# Designing a Nanobody Against the Toxin CcdB

The target is the toxin CcdB from Sphingomonadales, and the binder is a nanobody; residues are numbered sequentially along each chain.

Target sequence: MAQFDVFRLDADTMVVDVQSDFHEGLRSRLTVPVQEVDVAGHRAKTRLNPIVVMNGQNFVVMTEWAASVPDGLLRQPVGSLADHRDVIIGAFDMLLTGF

Starting nanobody sequence: QVQLVESGGGSVQAGGSLRLSCAASGNTSSLNAMGWFRQGPGKEREGVASILTKLGYTYYTDSVKGRFTISQDNAKNTIYLQMNSLKPEDTAMYFCAGISNPYLNPKSDRSFAYWGRGTQVTVSS

Folding the sequences together gives this model.
């Protein structure tokens, strides 16, 4: 269980844990939904909703839809987005400050 | 509370085209995604195409890629399905559907809380 671990909460829901490991004693984790996308199409790219890669697949990070989930729901990560830490943190900087 | 109304269904010969429309009304600002599902005779309902309404990312089932295009007009709270190169196996009742929960997968029919009554598409050989 580490920051940027990705979990499938059920058949239809994938989230990334964005809460710092410094705060692992809390009973909840801040999570962000990720949606698999095909980037061959044209759409606006934004700092708020970055494209990341996990296991050879592209995902959009739905930063503004971040929510807390009970830590008991975060079992058996299916991957990690730790390699995209800076872009994910940057998305939260954009959400929180506009920079 | 969102209402969805489909239109544009009908009968065409194989190789023809149709354009479906789905107008959303009510609390439409709560929608995160909209999509098209279909159910053929004796078959389970299957996803056809969906769109994340704010970001514009689209999803298609493999059997329609290259033939069908989902699009939206946000000013009218409407999505469209342009169906080209129609085949008899595309014959089905086509349903418009919507998601308000941003955590849910737009490819899965279980994610969709709002459903239209459907419009029939019949493709004859």
């Amino acid at each position: 269980m580490a920051q940027f671990d990705v979990f499938r909460l059920d058949a239809d829901t994938m989230v990334v844990d964005v809460q710092s490991d410094f705060h692992e004693g809390l009973r909840s984790r801040l999570t962000v939904p990720v949606q698999e996308v095909d980037v061959a199409g044209h759409r606006a790219k934004t700092r708020l909703n970055p494209i990341v890669v996990m296991n050879g697949q592209n995902f959009v990070v739905m930063t503004e839809w971040a929510a807390s989930v009970p830590d008991g729901l975060l079992r058996q990560p299916v991957g990690s987005l730790a390699d995209h830490r800076d872009v994910i943190i940057g998305a939260f900087d954009m959400l929180l400050t506009g920079f | 509370q969102v209402q969805l109304v489909e239109s544009g269904g009908g009968s065409v010969q194989a190789g023809g085209s149709l354009r479906l429309s789905c107008a959303a009304s009510g609390n439409t600002s709560s929608l995160n995604a909209m999509g098209w599902f279909r159910q053929g005779p004796g078959k389970e309902r299957e996803g056809v195409a969906s769109i994340l309404t704010k970001l514009g990312y689209t999803y298609y089932t493999d059997s329609v890629k290259g033939r069908f295009t989902i699009s939206q007009d946000n000013a009218k709270n409407t999505i469209y399905l342009q169906m080209n190169s129609l085949k008899p196996e595309d014959t089905a009742m086509y349903f418009c559907a919507g998601i308000s929960n941003p955590y849910l997968n737009p490819k899965s029919d279980r994610s969709f809380a709002y459903w239209g009554r459907g419009t029939q598409v019949t493709v004859s050989s």

Every structure here is modelled, and every change in binding is a computer model's judgement of those modelled interfaces, not a laboratory measurement.

## Trial 1: Isoleucine in place of Pro106

The first mutation puts isoleucine in place of the binder's Pro106, in CDR3. It comes out ahead of the starting design in the prediction and is carried forward. Pro106 only grazes the target's Gln35, whereas Ile106 makes a backbone hydrogen bond to it. A likely reason is that proline's ring limits the hydrogen bonding its backbone can offer. Nearby, the binder's Lys107 now packs against the target's Glu36, and Thr58 pairs backbone to backbone with the target's Asp38. In exchange, the side chain of Tyr59 loses its hydrogen bond to the backbone of Glu36, and Tyr103 loses a backbone hydrogen bond to the target's Thr13.

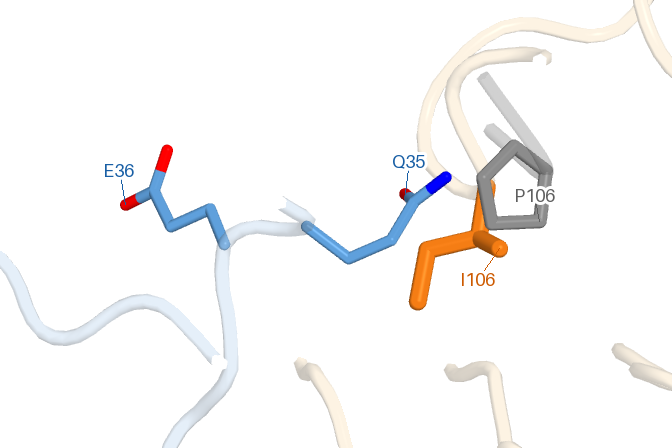
Isoleucine (orange) in place of the binder's Pro106 (gray), with the target's Gln35 and Glu36 in blue. Here and below, any dashes link polar atoms that lie close in one sampled model; the text follows the consensus of the predictions, so the two can differ.

## Trial 2: Arginine in place of Asn101, glutamate in place of Asn105

Two CDR3 mutations are made together: arginine in place of Asn101 and glutamate in place of Asn105. The pair is inferior to the working design by the score, so neither is kept. Asn101 has no lasting contact with the target, but Asn105 packs against the target's Asp12 and bonds to it backbone to backbone. Neither new side chain can be placed reliably in the model. Glutamate beside Asp12 would set two negative charges against each other, which may contribute to the loss, though the trial cannot separate the two mutations.

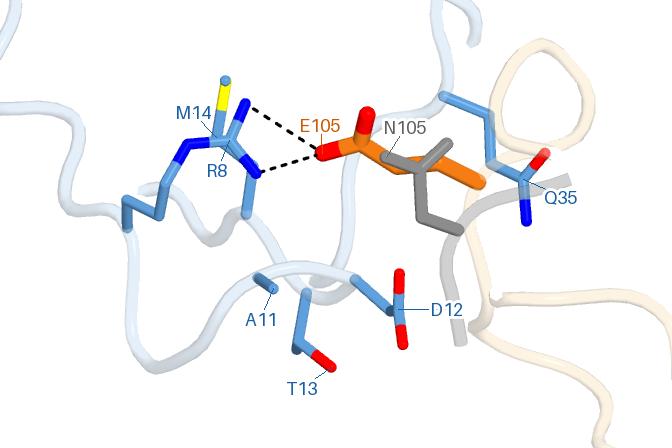
Glutamate in place of the binder's Asn105, near the target's Asp12, Thr13 and Gln35.

## Trial 3: Tryptophan in place of Tyr103

This trial puts tryptophan in place of Tyr103, at the heart of CDR3. It is a better predicted binder than the working design and becomes part of it. Tyr103 packs against the target's Thr13, Val15 and Pro33. Trp103 keeps all three, adds Trp65 and Ala67, and forms a side-chain hydrogen bond to the backbone of Trp65. The larger aromatic surface probably suits this broad, mostly nonpolar patch.

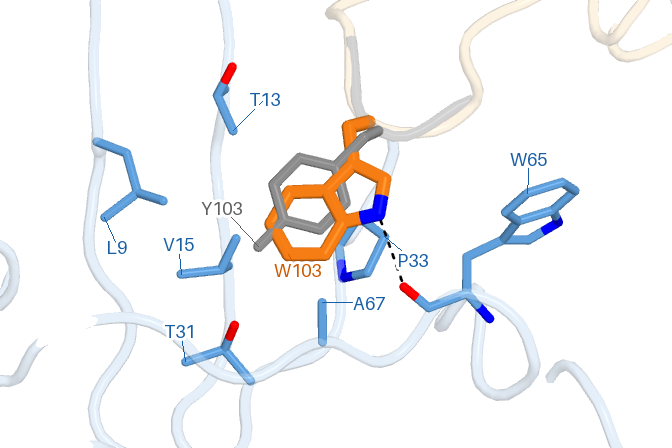
Tryptophan in place of the binder's Tyr103, among the target's Thr13, Val15, Pro33, Trp65 and Ala67.

## Trial 4: Lysine in place of Tyr57

Here lysine stands in place of Tyr57, in CDR2. The mutation is predicted to be severely damaging, and Tyr57 stays in the working design. That tyrosine packs against the target's Val37, Lys45, Ile51 and Val60, and its side chain hydrogen-bonds to the backbone of Lys45. The model cannot settle on a trustworthy position for the lysine, so the contacts show what is at stake but do not explain the size of the drop.

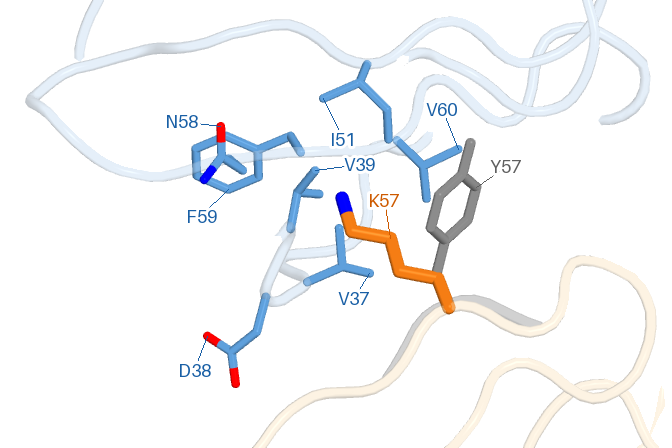
Lysine in place of the binder's Tyr57, laid onto the earlier design's pose, near the target's Val37, Ile51 and Val60.

## Trial 5: Glycine in place of Leu55

Glycine now takes the place of Leu55, also in CDR2. The predicted effect is negative, and the leucine is retained. Leu55 packs against the target's Asn49 and Met62; glycine only skims the target's Arg43 and Ala44. Having no side chain, it probably leaves that surface uncovered. The neighbours adjust: the binder's Leu52 packs against Val60, Lys54 forms a salt bridge with Glu64, and the side chain of Tyr57 bonds to the backbone of Asn49 instead of Lys45. By the score, these gains do not make up for the mutation.

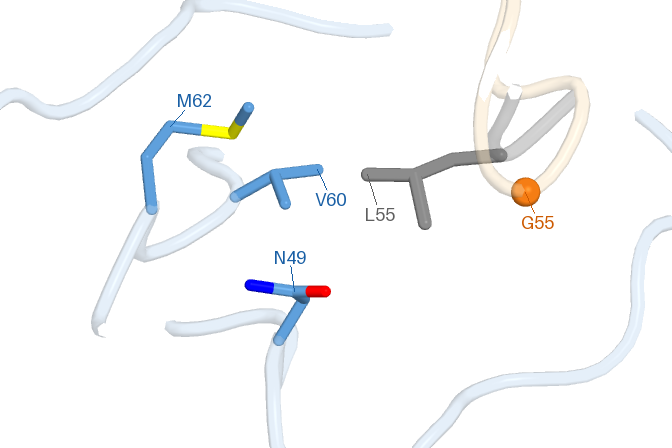
Glycine in place of the binder's Leu55, near the target's Asn49, Val60 and Met62.

## Trial 6: Phenylalanine in place of Leu55, threonine in place of Tyr59, leucine in place of Arg110

Three mutations arrive together: phenylalanine in place of Leu55, threonine in place of Tyr59 and leucine in place of Arg110. The combination falls far behind the working design in the prediction and is dropped. Phe55 still packs against the target's Asn49 and Met62, and position 59 has only slight contact either way. The clearest change is at 110, in CDR3, where arginine packs against the target's Asp12 and forms a salt bridge with it, while leucine has no stable contact. Losing that charge pairing is a plausible cause, but the three mutations are not tested apart here.

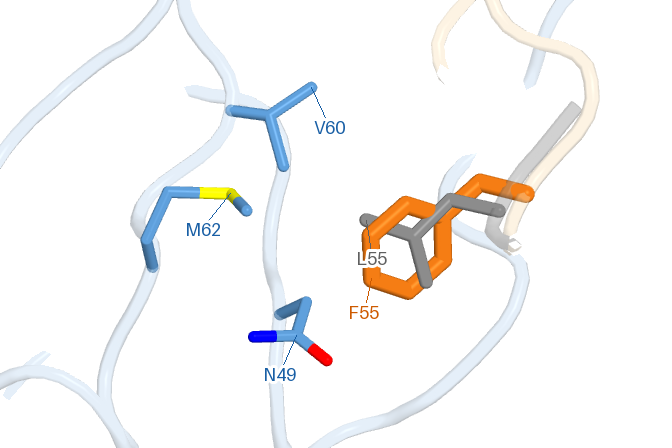
Phenylalanine in place of the binder's Leu55, near the target's Asn49, Val60 and Met62.

## Trial 7: Threonine in place of Asn105

Threonine replaces Asn105, the CDR3 residue beside the target's Asp12. The mutation is superior by the score and joins the working design. Yet the listed contacts are the same before and after: packing against Asp12 and a backbone-to-backbone hydrogen bond with it. They show that threonine is accommodated, but not why it is preferred.

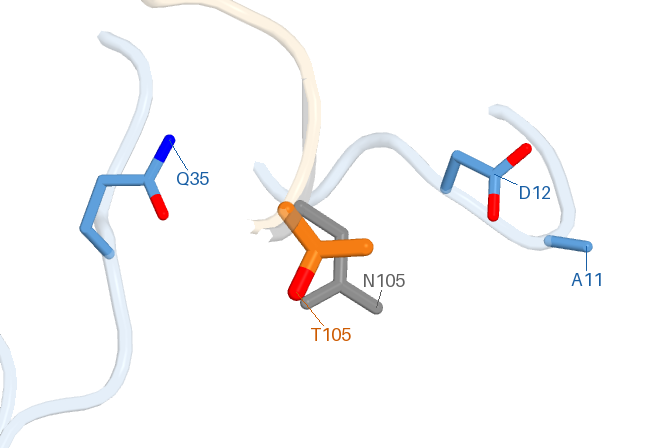
Threonine in place of the binder's Asn105, near the target's Ala11, Asp12 and Gln35.

## Trial 8: Lysine in place of Tyr57, leucine in place of Ile99, lysine in place of Leu104

This trial combines lysine in place of Tyr57, leucine in place of Ile99 and lysine in place of Leu104. Together they are predicted to be advantageous, and all three are carried forward. In this setting Lys57 is placed confidently: it packs against the target's Val37, Ile51 and Val60, as the tyrosine does, and its side chain hydrogen-bonds to the backbone of Ala44. Residue 99 has no steady contact in either form. Lys104 keeps the backbone hydrogen bond to Gln35 and adds a salt bridge with the target's Asp10. That opposite-charge pairing may help, but this trial alone cannot assign the credit.

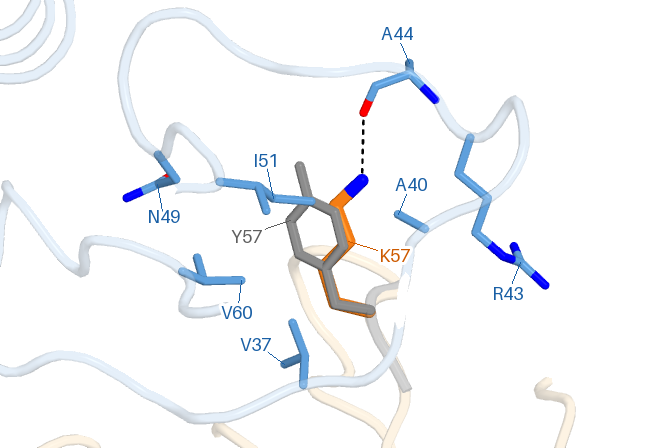
Lysine in place of the binder's Tyr57, near the target's Val37, Ala44, Ile51 and Val60.

## Trial 9: Serine in place of Lys104

Serine is placed at position 104, in place of the lysine now in the working design. It is a far poorer predicted binder, so Lys104 remains. The backbone hydrogen bond to the target's Gln35 survives, but the salt bridge with Asp10 is gone. Since this is the only mutation, the result points to the lysine side chain itself, probably through its positive charge.

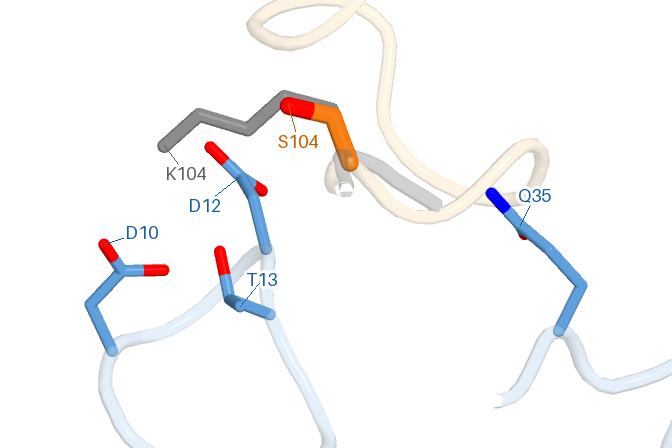
Serine in place of the binder's Lys104, near the target's Asp10, Thr13 and Gln35.

## Trial 10: Arginine in place of Thr58

Arginine is tried in place of Thr58, in CDR2. The mutation is predicted to be tolerated, scoring about level with the working design, which stays unchanged. The one contact here, a backbone-to-backbone hydrogen bond with the target's Asp38, is present with either residue. Because it does not involve the side chain, the identity of that side chain probably matters little.

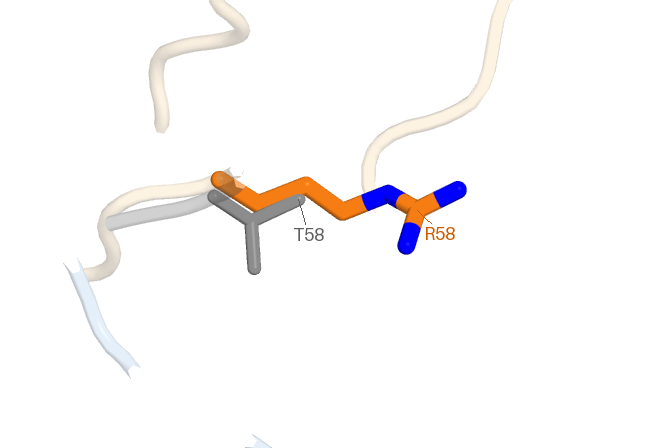
Arginine in place of the binder's Thr58, with no target residue close enough to be drawn.

## Trial 11: Asparagine in place of Leu55, leucine in place of Tyr59, tyrosine in place of Thr105

The mutations here are asparagine in place of Leu55, leucine in place of Tyr59 and tyrosine in place of Thr105. As a set they are predicted to be strongly damaging, and none is kept. Leu55 packs against the target's Asn49 and Met62, Thr105 packs against and bonds to Asp12, and Tyr59 makes only slight contact. None of the replacements has a dependable modelled position. Polar asparagine may suit Met62 less well than leucine, but the share of each mutation is unknown.

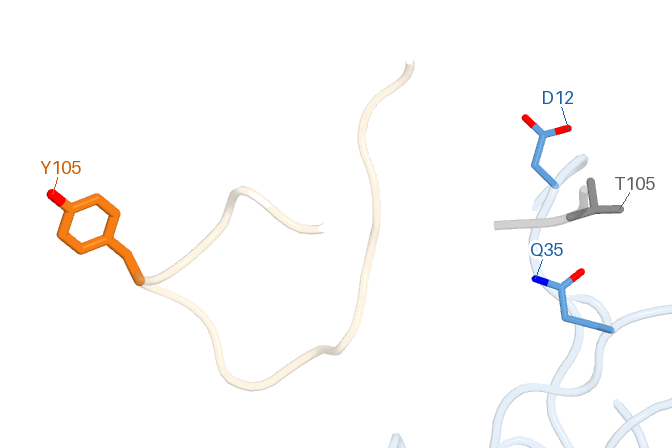
Tyrosine in place of the binder's Thr105, laid onto the earlier design's pose, near the target's Asp12 and Gln35.

## Trial 12: Leucine in place of Asn32, threonine in place of Ile106, arginine in place of Ser111

This trial brings leucine in place of Asn32, in CDR1, with threonine in place of Ile106 and arginine in place of Ser111, both in CDR3. The trio is far inferior to the working design by the score and is set aside. Leu32 gains packing against the target's Leu9, Asp10 and Thr13, while Thr106 lacks the backbone hydrogen bond that Ile106 makes to Gln35, and Arg111 finds no steady partner. The whole binder also sits differently on the target, so these local comparisons cannot explain the result with confidence.

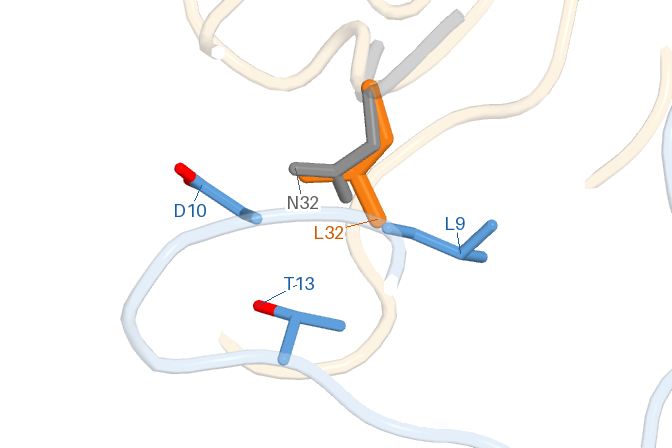
Leucine in place of the binder's Asn32, with the old binder laid onto the new pose, near the target's Leu9, Asp10 and Thr13.

## Trial 13: Serine in place of Lys57, threonine in place of Ser100

Serine in place of Lys57 is paired with threonine in place of Ser100, in CDR3. The predicted effect is positive, and both mutations enter the working design. The contacts would not suggest this. Lys57 packs against the target's Val37, Ile51 and Val60 and bonds to the backbone of Ala44, whereas Ser57 keeps only the packing against Val37. Residue 100 has no steady contact before or after. The gain remains unexplained and belongs to the pair.

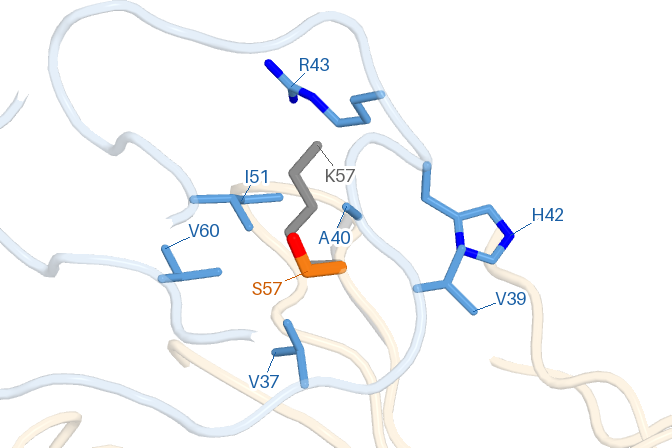
Serine in place of the binder's Lys57, near the target's Val37, Ile51 and Val60.

## Trial 14: Phenylalanine in place of Ser29, tyrosine in place of Trp103, phenylalanine in place of Lys104

Three mutations are combined: phenylalanine in place of Ser29, in CDR1, tyrosine in place of Trp103 and phenylalanine in place of Lys104. The result is a much poorer predicted binder, and the working design stands. Residue 29 has no steady contact in either form. Tyr103 packs against only the target's Thr13 and Pro33, giving up Val15, Trp65, Ala67 and Val69. Phe104 keeps the backbone bond to Gln35 but loses the side chain's salt bridge with Asp10 and hydrogen bond to Thr13. Loss of the positive charge is a likely contributor, in keeping with Trial 9, though the shares cannot be divided.

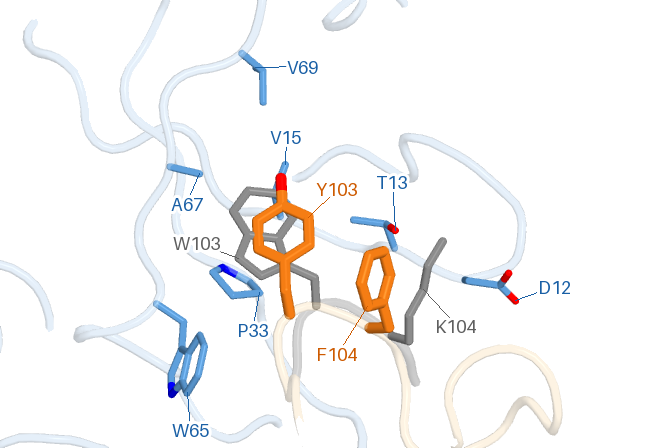
Tyrosine in place of the binder's Trp103 and phenylalanine in place of Lys104, near the target's Thr13, Pro33, Trp65 and Ala67.

## Trial 15: Phenylalanine in place of Leu55

Phenylalanine is tested by itself in place of Leu55. It comes out behind the working design in the prediction, and leucine stays. Phe55 keeps the packing against the target's Asn49 and Met62 and even adds Ala44. More contact does not mean a better score here; the bulkier ring perhaps fits this spot less comfortably than leucine.

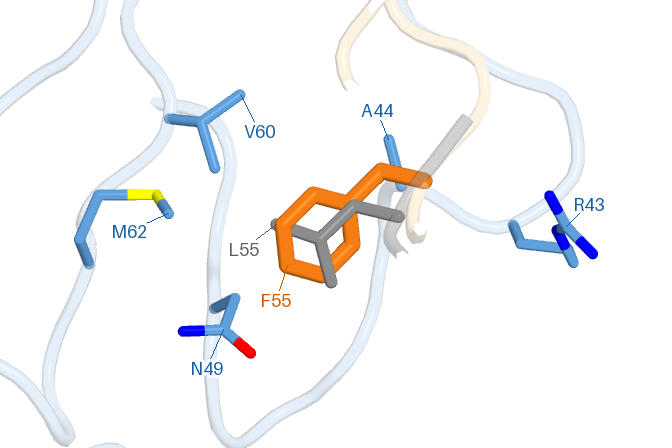
Phenylalanine in place of the binder's Leu55, near the target's Ala44, Asn49 and Met62.

## Trial 16: Tyrosine in place of Leu52

Tyrosine takes the place of Leu52, in CDR2. It is predicted to be damaging, and the working design keeps its leucine. Leu52 packs against the target's Gln35 and Val60; Tyr52 holds on to Gln35 but trades Val60 for Val37. The backbone hydrogen bond to Gln35 also passes from the binder's Ile106 to Trp103. Tyrosine's larger, more polar side chain may suit the spot beside Val60 less well.

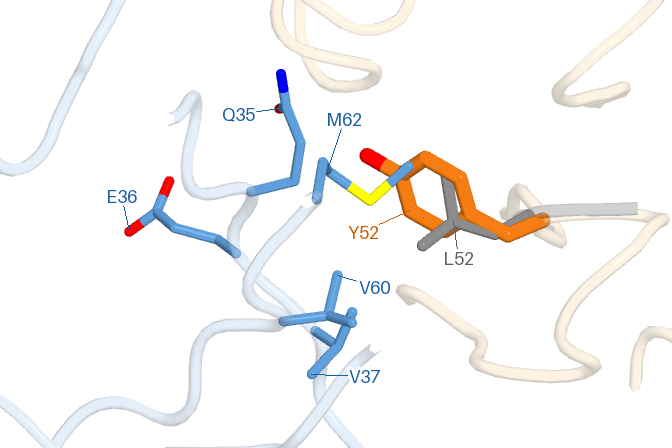
Tyrosine in place of the binder's Leu52, near the target's Gln35, Val37 and Val60.

## The final design

The best design overall is the one reached in Trial 13, predicted to be far better than the start. It carries Ser57, Leu99, Thr100, Trp103, Lys104, Thr105 and Ile106.

Final nanobody sequence: QVQLVESGGGSVQAGGSLRLSCAASGNTSSLNAMGWFRQGPGKEREGVASILTKLGSTYYTDSVKGRFTISQDNAKNTIYLQMNSLKPEDTAMYFCAGLTNPWKTIKSDRSFAYWGRGTQVTVSS

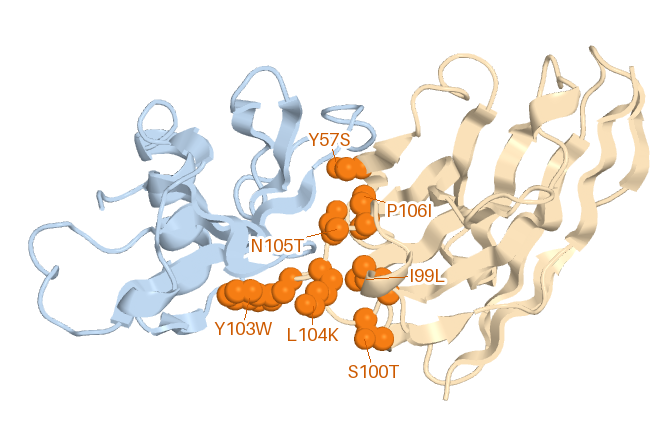
The whole final complex, with the target in pale blue, the binder in pale orange and the side chains that differ from the start as orange spheres.

## What this target wants from a binder

The predictions favor a CDR3 that pairs a large aromatic residue with well-placed positive charge. At 103, tryptophan is preferred to tyrosine, covering the target's patch around Thr13, Val15, Pro33, Trp65 and Ala67. At 104, lysine is strongly preferred to serine, most likely because it faces Asp10. Arg110 appears to play a similar part opposite Asp12, though its replacement was tested only alongside other mutations.

Beside Asp12, threonine at 105 is favored over asparagine. Glutamate and tyrosine appear only in losing combinations there, so the case against them is weaker. At 106, isoleucine is favored over proline, in keeping with its backbone bond to Gln35.

In CDR2, the predictions favor a medium-sized nonpolar side chain at two positions. Leucine at 55 outscores both glycine and phenylalanine, and leucine at 52 outscores tyrosine. Position 58 seems to work through its backbone and accepts arginine without clear gain or loss. Position 57 depends on its surroundings: lysine scores very poorly alone in Trial 4, yet belongs to a winning combination in Trial 8, and serine later does well alongside Thr100.

What the predictions advise against, then, is removing the positive charge near Asp10, adding negative charge near Asp12, though that evidence is shared with a second mutation, and judging a mutation by its number of contacts alone.